The starting design was a 94-residue minibinder directed at a bacterial DUF4351 domain-containing protein. All structures and binding effects described here were predicted by computation; none was measured in a laboratory.

Target sequence: MPYLSTIERMAIKRGFEKGRSEGRSEGRSEGQALGQAELLARILRRRFGELPAWAERRLAQATSVQLEGWTDRVLDAATLEAVFD

Starting design: SEAILRGYRALSILVKNRLTDDDGIKVAVLLIKALQKSEDEEEFERVLREKVKKIEDPEVKKLAEKYGKIVLKVMERDFESEEELEEFVEELAQ

The two are predicted to dock like this:
């Protein structure tokens, strides 16, 4: 039975650590922002109905920091506009 | 990380099909915040557990436990296609 070589174990561990490091530096990448934006859009439609074009545009162009802030407000905001303030 | 991206995808499916009422929306927002604070599935599990512990409403807590676990299971494996991922989510949600 071949053991996982020391080199193989180090490569698996390094890949995990690199993924975590790259995730942290790139964890706010366009891919994550698009996923967050799609999800927030669904929640907004549930709360406020069909989204106007300006809101869809804001979500499509949002940074991760913006999405985090808007997510913090989505449950308590009285109006759609208030989420994006 | 790809695990986090899978997490957001799983949650998007759940919001579309399952987490549709007021309690569901509260759970969805809680899960988004847990994903935002996490870099991988191990961190997500820890963050989720801490957030669920603080939930006072037992119906919301039950939903958060159920759907948080589904998101975690999606994060913990790979899929060959979007369709496979969607089927897995729906099977677990039934």
């Amino acid at each position: 039975m071949p053991y996982l070589s020391t080199i193989e174990r180090m490569a698996i561990k390094r890949g995990f650590e690199k993924g975590r490091s790259e995730g942290r530096s790139e964890g706010r990448s366009e891919g994550q922002a698009l996923g967050q934006a799609e999800l927030l859009a669904r929640i907004l439609r549930r709360r406020f109905g069909e989204l106007p074009a300006w809101a869809e545009r804001r979500l499509a162009q949002a940074t991760s920091v913006q999405l985090e802030g808007w997510t913090d407000r989505v449950l308590d905001a009285a109006t759609l506009e208030a989420v994006f303030d | 990380s790809e695990a986090i991206l899978r997490g957001y995808r799983a949650l998007s499916i759940l919001v579309k099909n399952r987490l549709t009422d007021d309690d569901g929306i509260k759970v969805a927002v809680l899960l988004i915040k847990a994903l935002q604070k996490s870099e991988d599935e191990e961190e997500f599990e820890r963050v989720l557990r801490e957030k669920v512990k603080k939930i006072e409403d037992p119906e919301v807590k039950k939903l958060a436990e159920k759907y948080g676990k589904i998101v975690l299971k999606v994060m913990e494996r790979d899929f060959e296609s979007e369709e496979e991922l969607e089927e897995f989510v729906e099977e677990l949600a039934q």

The binder laid its first two helices against a helical face of the target. On helix 1, Ile4, Leu5 and Tyr8 covered the region around target Gln32 and Gln36, while Tyr8, Leu11, Ser12 and Val15 surrounded target Leu39. The end of this helix and the residues beyond it met target Arg42 and Arg46. On helix 2, Val29 rested on a hydrophobic patch, and Ile32, Lys33 and Gln36 gathered around target Thr71. This design was the first incumbent, the best so far, against which a mutant was judged.

## Mutant 1

Thr20→Asp altered a loop residue lying against target Arg46, while Glu65→Lys and Glu76→Asp fell on helix 4, outside the interface. With these substitutions, binding was expected to decrease relative to the incumbent. Asp20 still lay against the arginine but formed no salt bridge, and the other two stayed out of contact. The contacts did not explain the decline.

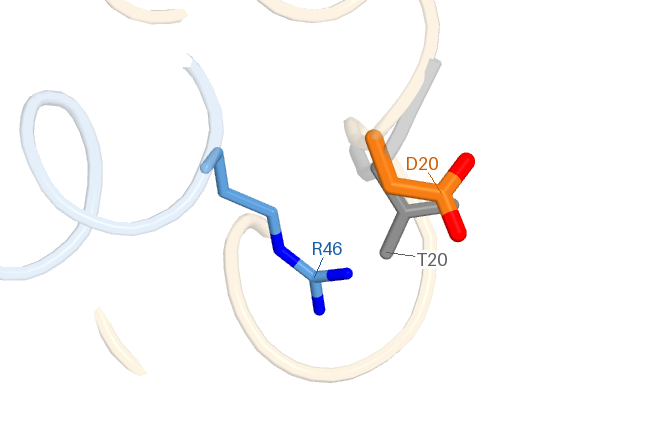
Thr20→Asp beside target Arg46, with the old side chain gray, the new one orange and target residues blue. Dashes in these pictures mark polar contacts in a single prediction; the text goes by what most predictions agree on, which may be fewer bonds.

## Mutant 2

Leu5→Ala shortened a helix 1 side chain that covered target Gly31 and Gln32. When it was modeled, the complex was essentially unaffected. Ala5 only grazed target Gln32, which gained a backbone hydrogen bond with binder Ser1. The leucine's packing appeared dispensable.

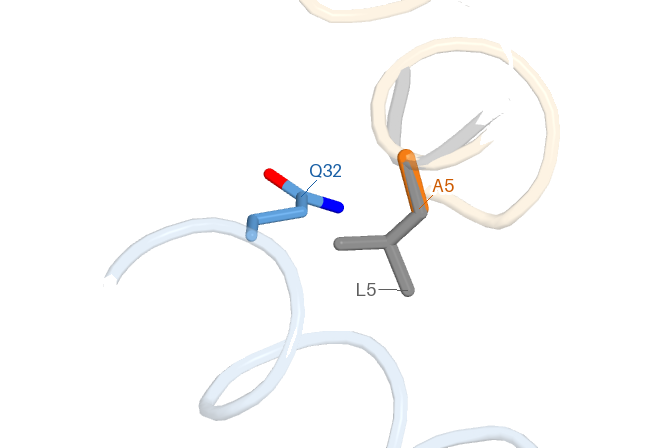
Leu5→Ala beside target Gln32.

## Mutant 3

Lys33→Gly removed a side chain that packed against target Thr71 and Asp72 and formed a salt bridge with the latter. Glu39→Ser and Asp40→His changed a noncontacting loop. The mutant was predicted to bind far less avidly than the incumbent. None of the new residues held a contact, and the hydrogen bond between binder Gln36 and target Gln36 disappeared, although binder Lys26 settled against target Leu75. Losing the lysine and placing flexible glycine in a helix were plausible causes, but neither was isolated.

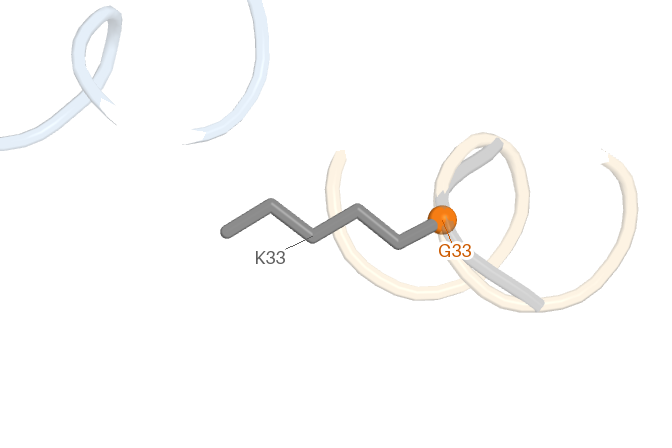
Lys33→Gly, with no target residue near enough to be drawn.

## Mutant 4

Leu11→Met replaced one of the helix 1 residues resting on target Leu39. The predicted grip neither tightened nor loosened. Met11 kept that contact, although binder Ile32 lost its packing on target Thr71. A flexible hydrophobic residue of similar size apparently served equally well.

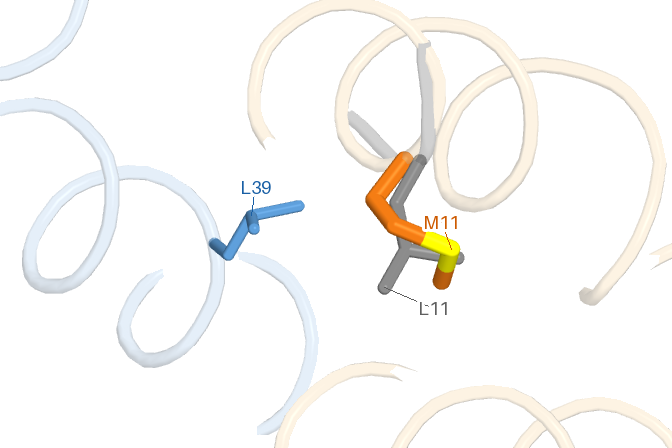
Leu11→Met against target Leu39.

## Mutant 5

Leu5→Pro and Leu11→Tyr changed residues touching target Gly31 and Gln32, and target Leu39, respectively; Glu39→Asp lay in the noncontacting loop. Following these substitutions, the modeled complex was much less stable. The binder shifted, with Pro5 out of contact and Tyr11 still on target Leu39. Asp39 paired with target Arg28 and Glu2 reached target Arg20, but binder Gln36 lost both its hydrogen bonds and Ile32 left target Thr71. Proline may have distorted helix 1, or the bulky tyrosine may have displaced it.

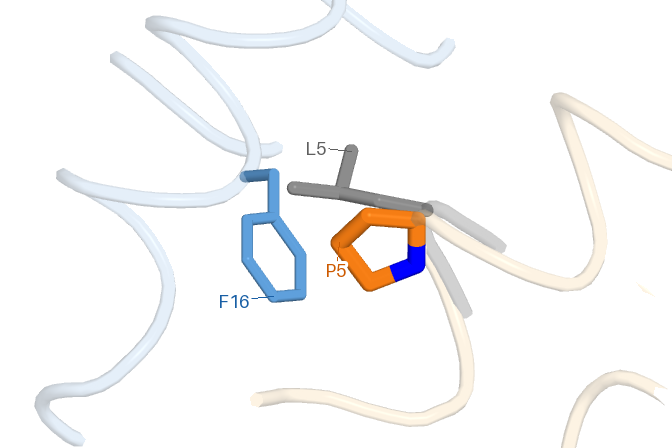
Leu5→Pro, shown with target Phe16.

## Mutant 6

Val29→Lys replaced the residue on target Ile43, Val74 and Leu75. It came with Leu5→Thr, beside target Gly31 and Gln32, and Leu19→Gln, in a loop that brushed target Arg46. The combination was predicted to hinder binding severely. No reliable binding arrangement emerged. Forcing a charge onto a hydrophobic patch was a likely cause, though the other substitutions may have contributed.

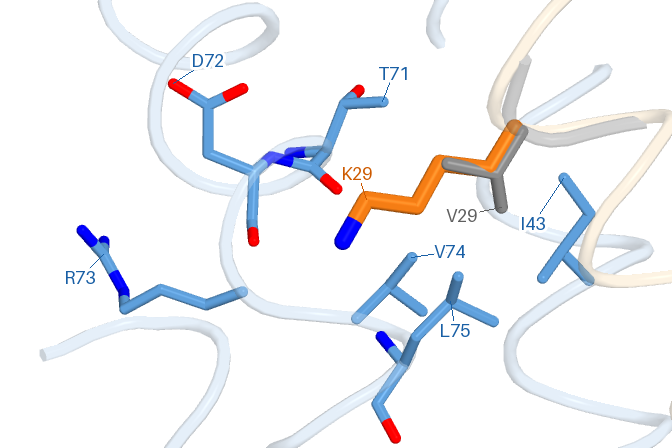
Val29→Lys laid onto the incumbent's pose, near target Ile43, Thr71, Val74 and Leu75.

## Mutant 7

Lys16→Arg changed a residue that lay against the like-charged target Arg42 and made a backbone hydrogen bond with target Arg46. Lys26→Phe and Ala28→Leu enlarged helix 2 residues that skimmed target Leu75 and Ile43, respectively. Binding was expected to stay level with the incumbent. Leu28 packed against target Ile43 and Leu19 gained a backbone hydrogen bond with target Arg46. However, Arg16 and Phe26 made only glancing contacts, and Val15 left target Leu39. Gains and losses may have canceled.

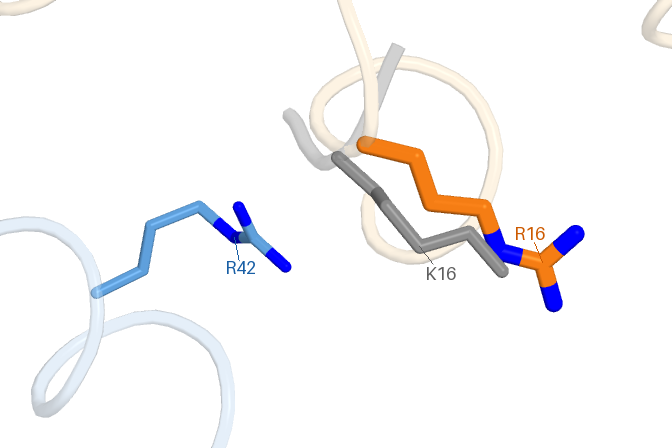
Lys16→Arg beside target Arg42.

## Mutant 8

Tyr8→Gly removed a ring that hydrogen-bonded to target Gln36 and packed against it and target Leu39. Leu11→Phe enlarged another neighbor of target Leu39, and Val29→Ala trimmed the residue on the hydrophobic patch. When these were modeled, the complex was greatly destabilized. The binder found no dependable position, perhaps because both helices gave up packing at once.

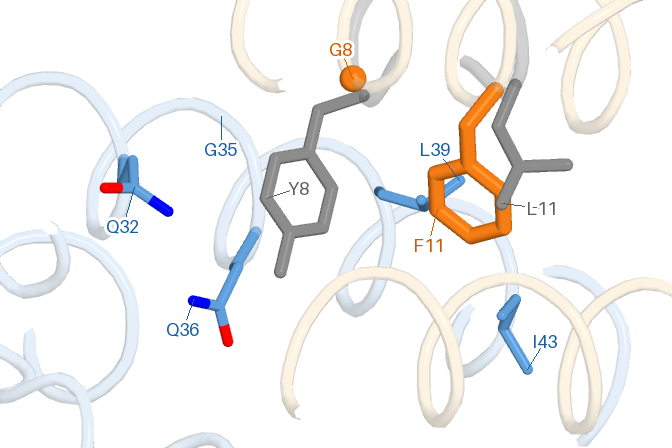
Tyr8→Gly and Leu11→Phe laid onto the incumbent's pose, near target Gln32, Gln36 and Leu39.

## Mutant 9

Glu39→Gln neutralized a binder loop residue that had no lasting target contact. The mutant was predicted to bind about as avidly as the incumbent. Gln39 also stayed clear of the target, suggesting that this charge mattered little.

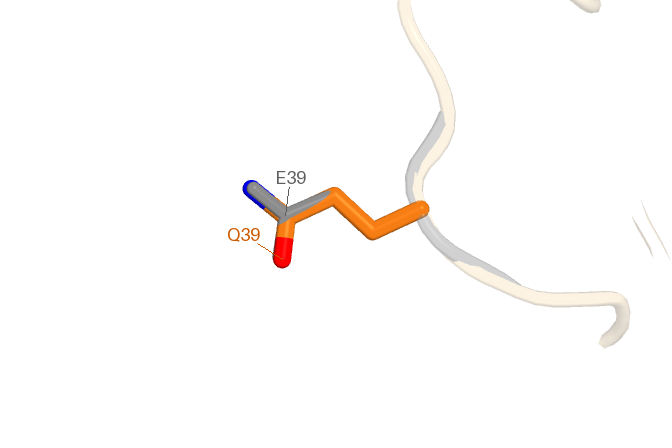
Glu39→Gln, with no target residue within drawing range.

## Mutant 10

Ser12→Asn lengthened a helix 1 residue that touched target Leu39 and hydrogen-bonded to target Arg42. The predicted grip tightened, and this mutant became the incumbent. Asn12 kept both contacts, packed against target Glu38 and hydrogen-bonded to the backbone of target Gly35, although binder Val29 lost touch with target Ile43. The longer amide probably helped by reaching backbone that the target's glycine left accessible.

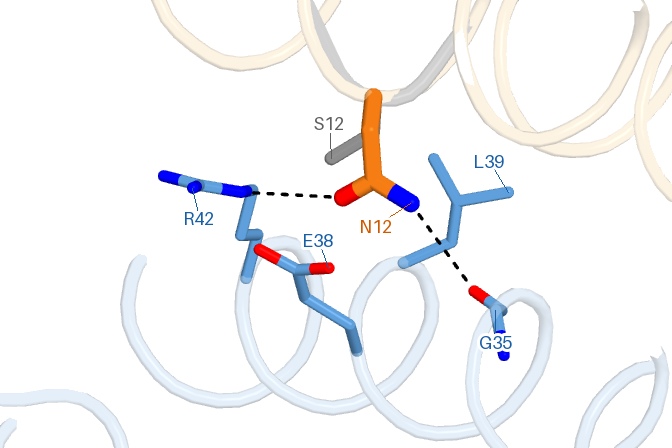
Ser12→Asn among target Gly35, Glu38, Leu39 and Arg42.

## Mutant 11

Ile4→Met changed a residue on target Gln32, Lys16→Glu reversed the charge beside target Arg42, and Lys33→Ala removed the partner of target Asp72. The resulting complex was computed to be much less stable. Glu16 formed a salt bridge with target Arg42 and kept its backbone hydrogen bond, but Met4 barely reached target Gln32 and Ala33 only brushed target Thr71. As in mutant 3, losing Lys33 was a possible cause. The new ion pair did not rescue the combination.

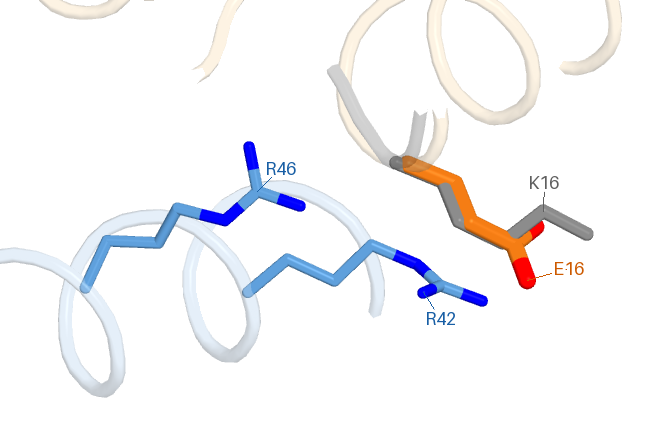
Lys16→Glu with target Arg42 and Arg46.

## Mutant 12

Asn12→Asp put a charge on the residue bonded to target Gly35 and Arg42. Ile25→Glu replaced a helix 2 residue resting on target Arg46, and Glu80→Arg lay in a noncontacting loop. Together they were predicted to hinder binding. Asp12 and Glu25 formed salt bridges with target Arg42 and Arg47, respectively, but Asp12 lost the bond to target Gly35 and sat near the like-charged target Glu38. Binder Val29 also left target Val74, and binder Gln36 lost its bond to target Thr71. Aspartate cannot donate a side-chain hydrogen bond as asparagine does, which may account for part of the decline.

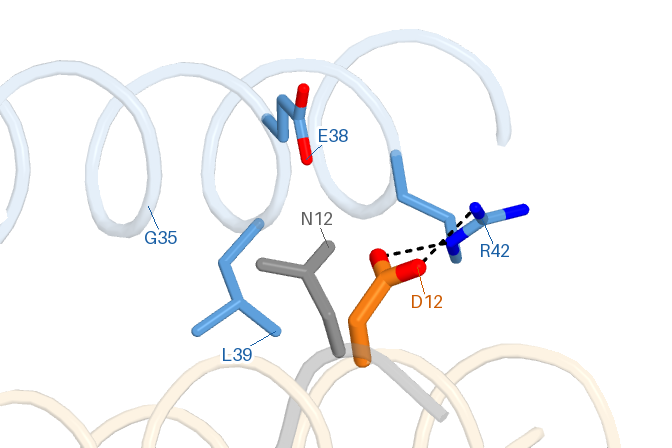
Asn12→Asp among target Gly35, Glu38, Leu39 and Arg42.

## Mutant 13

Thr20→Val exchanged a hydroxyl for a methyl group on the loop residue against target Arg46. Binding was expected to stay level with the incumbent. Val20 kept the contact, suggesting that the hydroxyl was unnecessary.

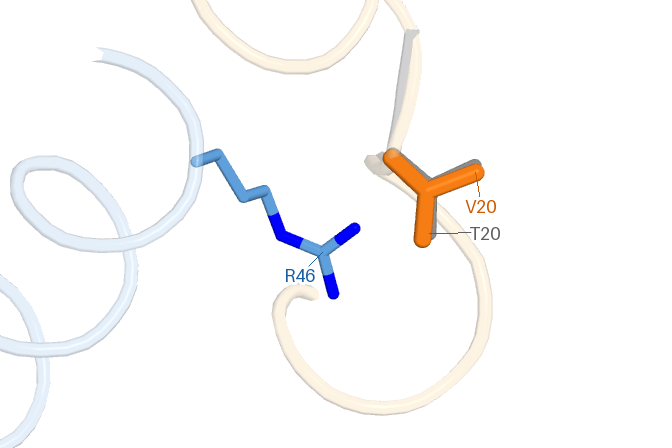
Thr20→Val against target Arg46.

## Mutant 14

Ile4→Met and Leu5→Val changed residues on target Gln32, with Leu5 also touching target Arg28 and Gly31 in this incumbent. Glu39→Gly lay in the noncontacting loop. When these were modeled, the complex was largely unaffected. Met4 packed on target Gln32, Val5 only grazed it, and Val29 regained target Ile43. As in mutant 2, a smaller residue at position 5 seemed acceptable.

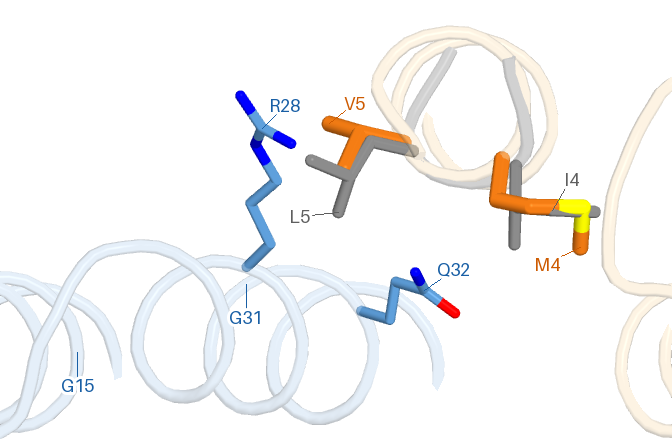
Leu5→Val and Ile4→Met near target Arg28, Gly31 and Gln32.

## Mutant 15

Tyr8→Gln replaced the ring lying across target Gln32, Gln36 and Leu39. Val15→Ala shortened a residue on target Leu39 and Arg42, and Ile32→Leu reshaped one on target Leu39 and Thr71. The mutant was predicted to bind more avidly than the incumbent and replaced it, carrying all three substitutions forward. Gln8 kept the tyrosine's hydrogen bond to target Gln36 and added one to the backbone of target Gln32. Leu32 extended its packing to target Gln36, Val29 regained target Ile43, and Ala15 retained only its backbone bond with target Arg46. A closer fit around the target's glutamines may have helped, but no substitution was tested alone.

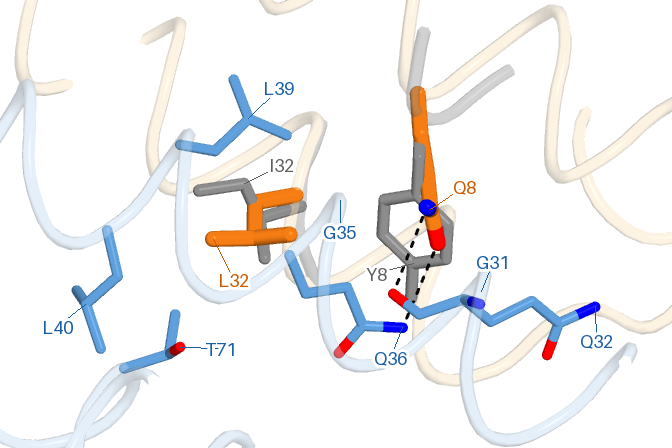
Tyr8→Gln and Ile32→Leu near target Gln32, Gln36, Leu39 and Thr71.

## Mutant 16

Ile4→Met again changed the residue on target Gln32, this time with Arg9→Lys on helix 1 and Leu35→Ala on helix 2, both at positions without steady target contact. The predicted grip tightened, and this mutant became the incumbent. The binder shifted, leaving Met4 and Ala35 lightly touching target Gln32 and Gln36, respectively, and Lys9 out of contact. Gln8 traded its contacts with target Gln32 for packing on target Gly35, and Asn12 left target Leu39. The smaller Ala35 may have let the helices settle differently, but the contacts offered no clear explanation.

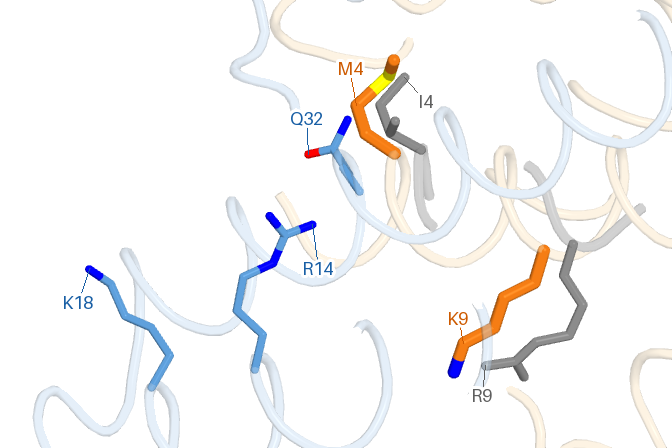
Ile4→Met and Arg9→Lys, shown with target Arg14, Lys18 and Gln32.

## Mutant 17

Ser1→Ala changed a residue skimming target Gln32, and Ala15→Val restored the larger side chain where the backbone bonded to target Arg46. Gln36→Glu charged a binder residue that touched target Glu68 and hydrogen-bonded to target Thr71. Following these substitutions, the modeled complex was less stable. Ala1 lost contact, Val15 packed on target Leu39 and Arg42, and Glu36 kept the glutamine's contacts while also touching target Gln36. Gln8 and Asn12 regained earlier contacts but lost their hold on target Gly35, and Leu19 lost a backbone bond with target Arg46. Those losses, or repulsion between Glu36 and target Glu68, may have outweighed the added packing.

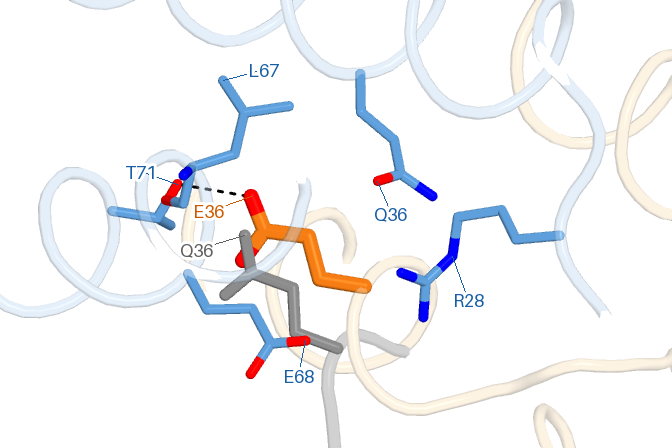
Binder Gln36→Glu near target Gln36, Glu68 and Thr71.

## Mutant 18

Gln8→Ser and Gln36→Ser shortened the binder residues that hydrogen-bonded to target Gln36 and Thr71, respectively. Lys16→Gln neutralized the residue beside target Arg42. The combination was predicted to hinder binding severely. Both side-chain hydrogen bonds vanished, as did the backbone bonds from positions 16 and 19 to target Arg46. Ser8 made only glancing contacts, Ser36 remained against target Glu68, and Gln16 stayed on target Arg42. Serine was probably too short to reach the glutamines' partners, and new contacts from Met4 and Asn12 did not compensate.

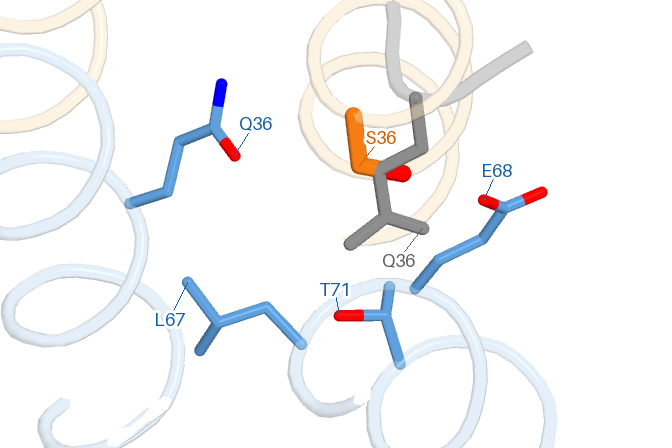
Binder Gln36→Ser near target Gln36, Glu68 and Thr71.

## Resulting design

Mutant 16 was the best design overall. It carried Ile4→Met, Tyr8→Gln, Arg9→Lys, Ser12→Asn, Val15→Ala, Ile32→Leu and Leu35→Ala. It was predicted to bind far better than the starting design, and its interface was modeled with confidence.

Final design: SEAMLRGQKALNILAKNRLTDDDGIKVAVLLLKAAQKSEDEEEFERVLREKVKKIEDPEVKKLAEKYGKIVLKVMERDFESEEELEEFVEELAQ

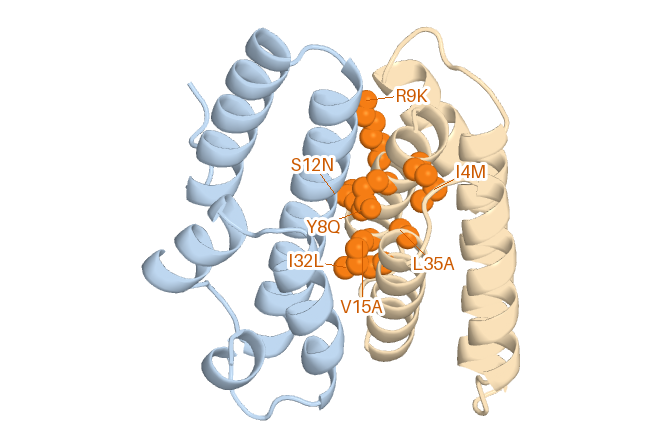
The final complex, with the target pale blue, the binder pale orange and side chains that differ from the start as orange spheres.

## What the predictions favored

The predictions favored neutral amides long enough to reach the target's polar groups: binder Gln8 for target Gln36, Asn12 for the backbone of target Gly35, and binder Gln36 for target Thr71. Only Ser12→Asn improved predicted binding as a lone substitution, so the other preferences were less certain.

Hydrophobic side chains carried the packing, with leucine or methionine at position 11 on target Leu39, Leu32 between target Leu39 and Thr71, and Val29 on target Ile43, Val74 and Leu75. Lys33 lay across target Thr71 and Asp72 and appeared worth keeping, even though the final model lacked its salt bridge. Target Arg46 was held by the backbone at positions 15, 16 and 19 and by packing from Thr20 and Ile25. Alanine sufficed at position 15, and positions 4, 5, 20 and 39 tolerated some variation.

Features to avoid, all seen only in combinations, were glycine or proline in the contacting helices, very short side chains at positions 8, 29, 33 and 36, aromatic rings at 11, and lysine at 29. Acidic residues at binder positions 12, 16, 20, 25 and 36 also appeared only in mutants predicted to bind less well, even when they formed salt bridges with the target's arginines.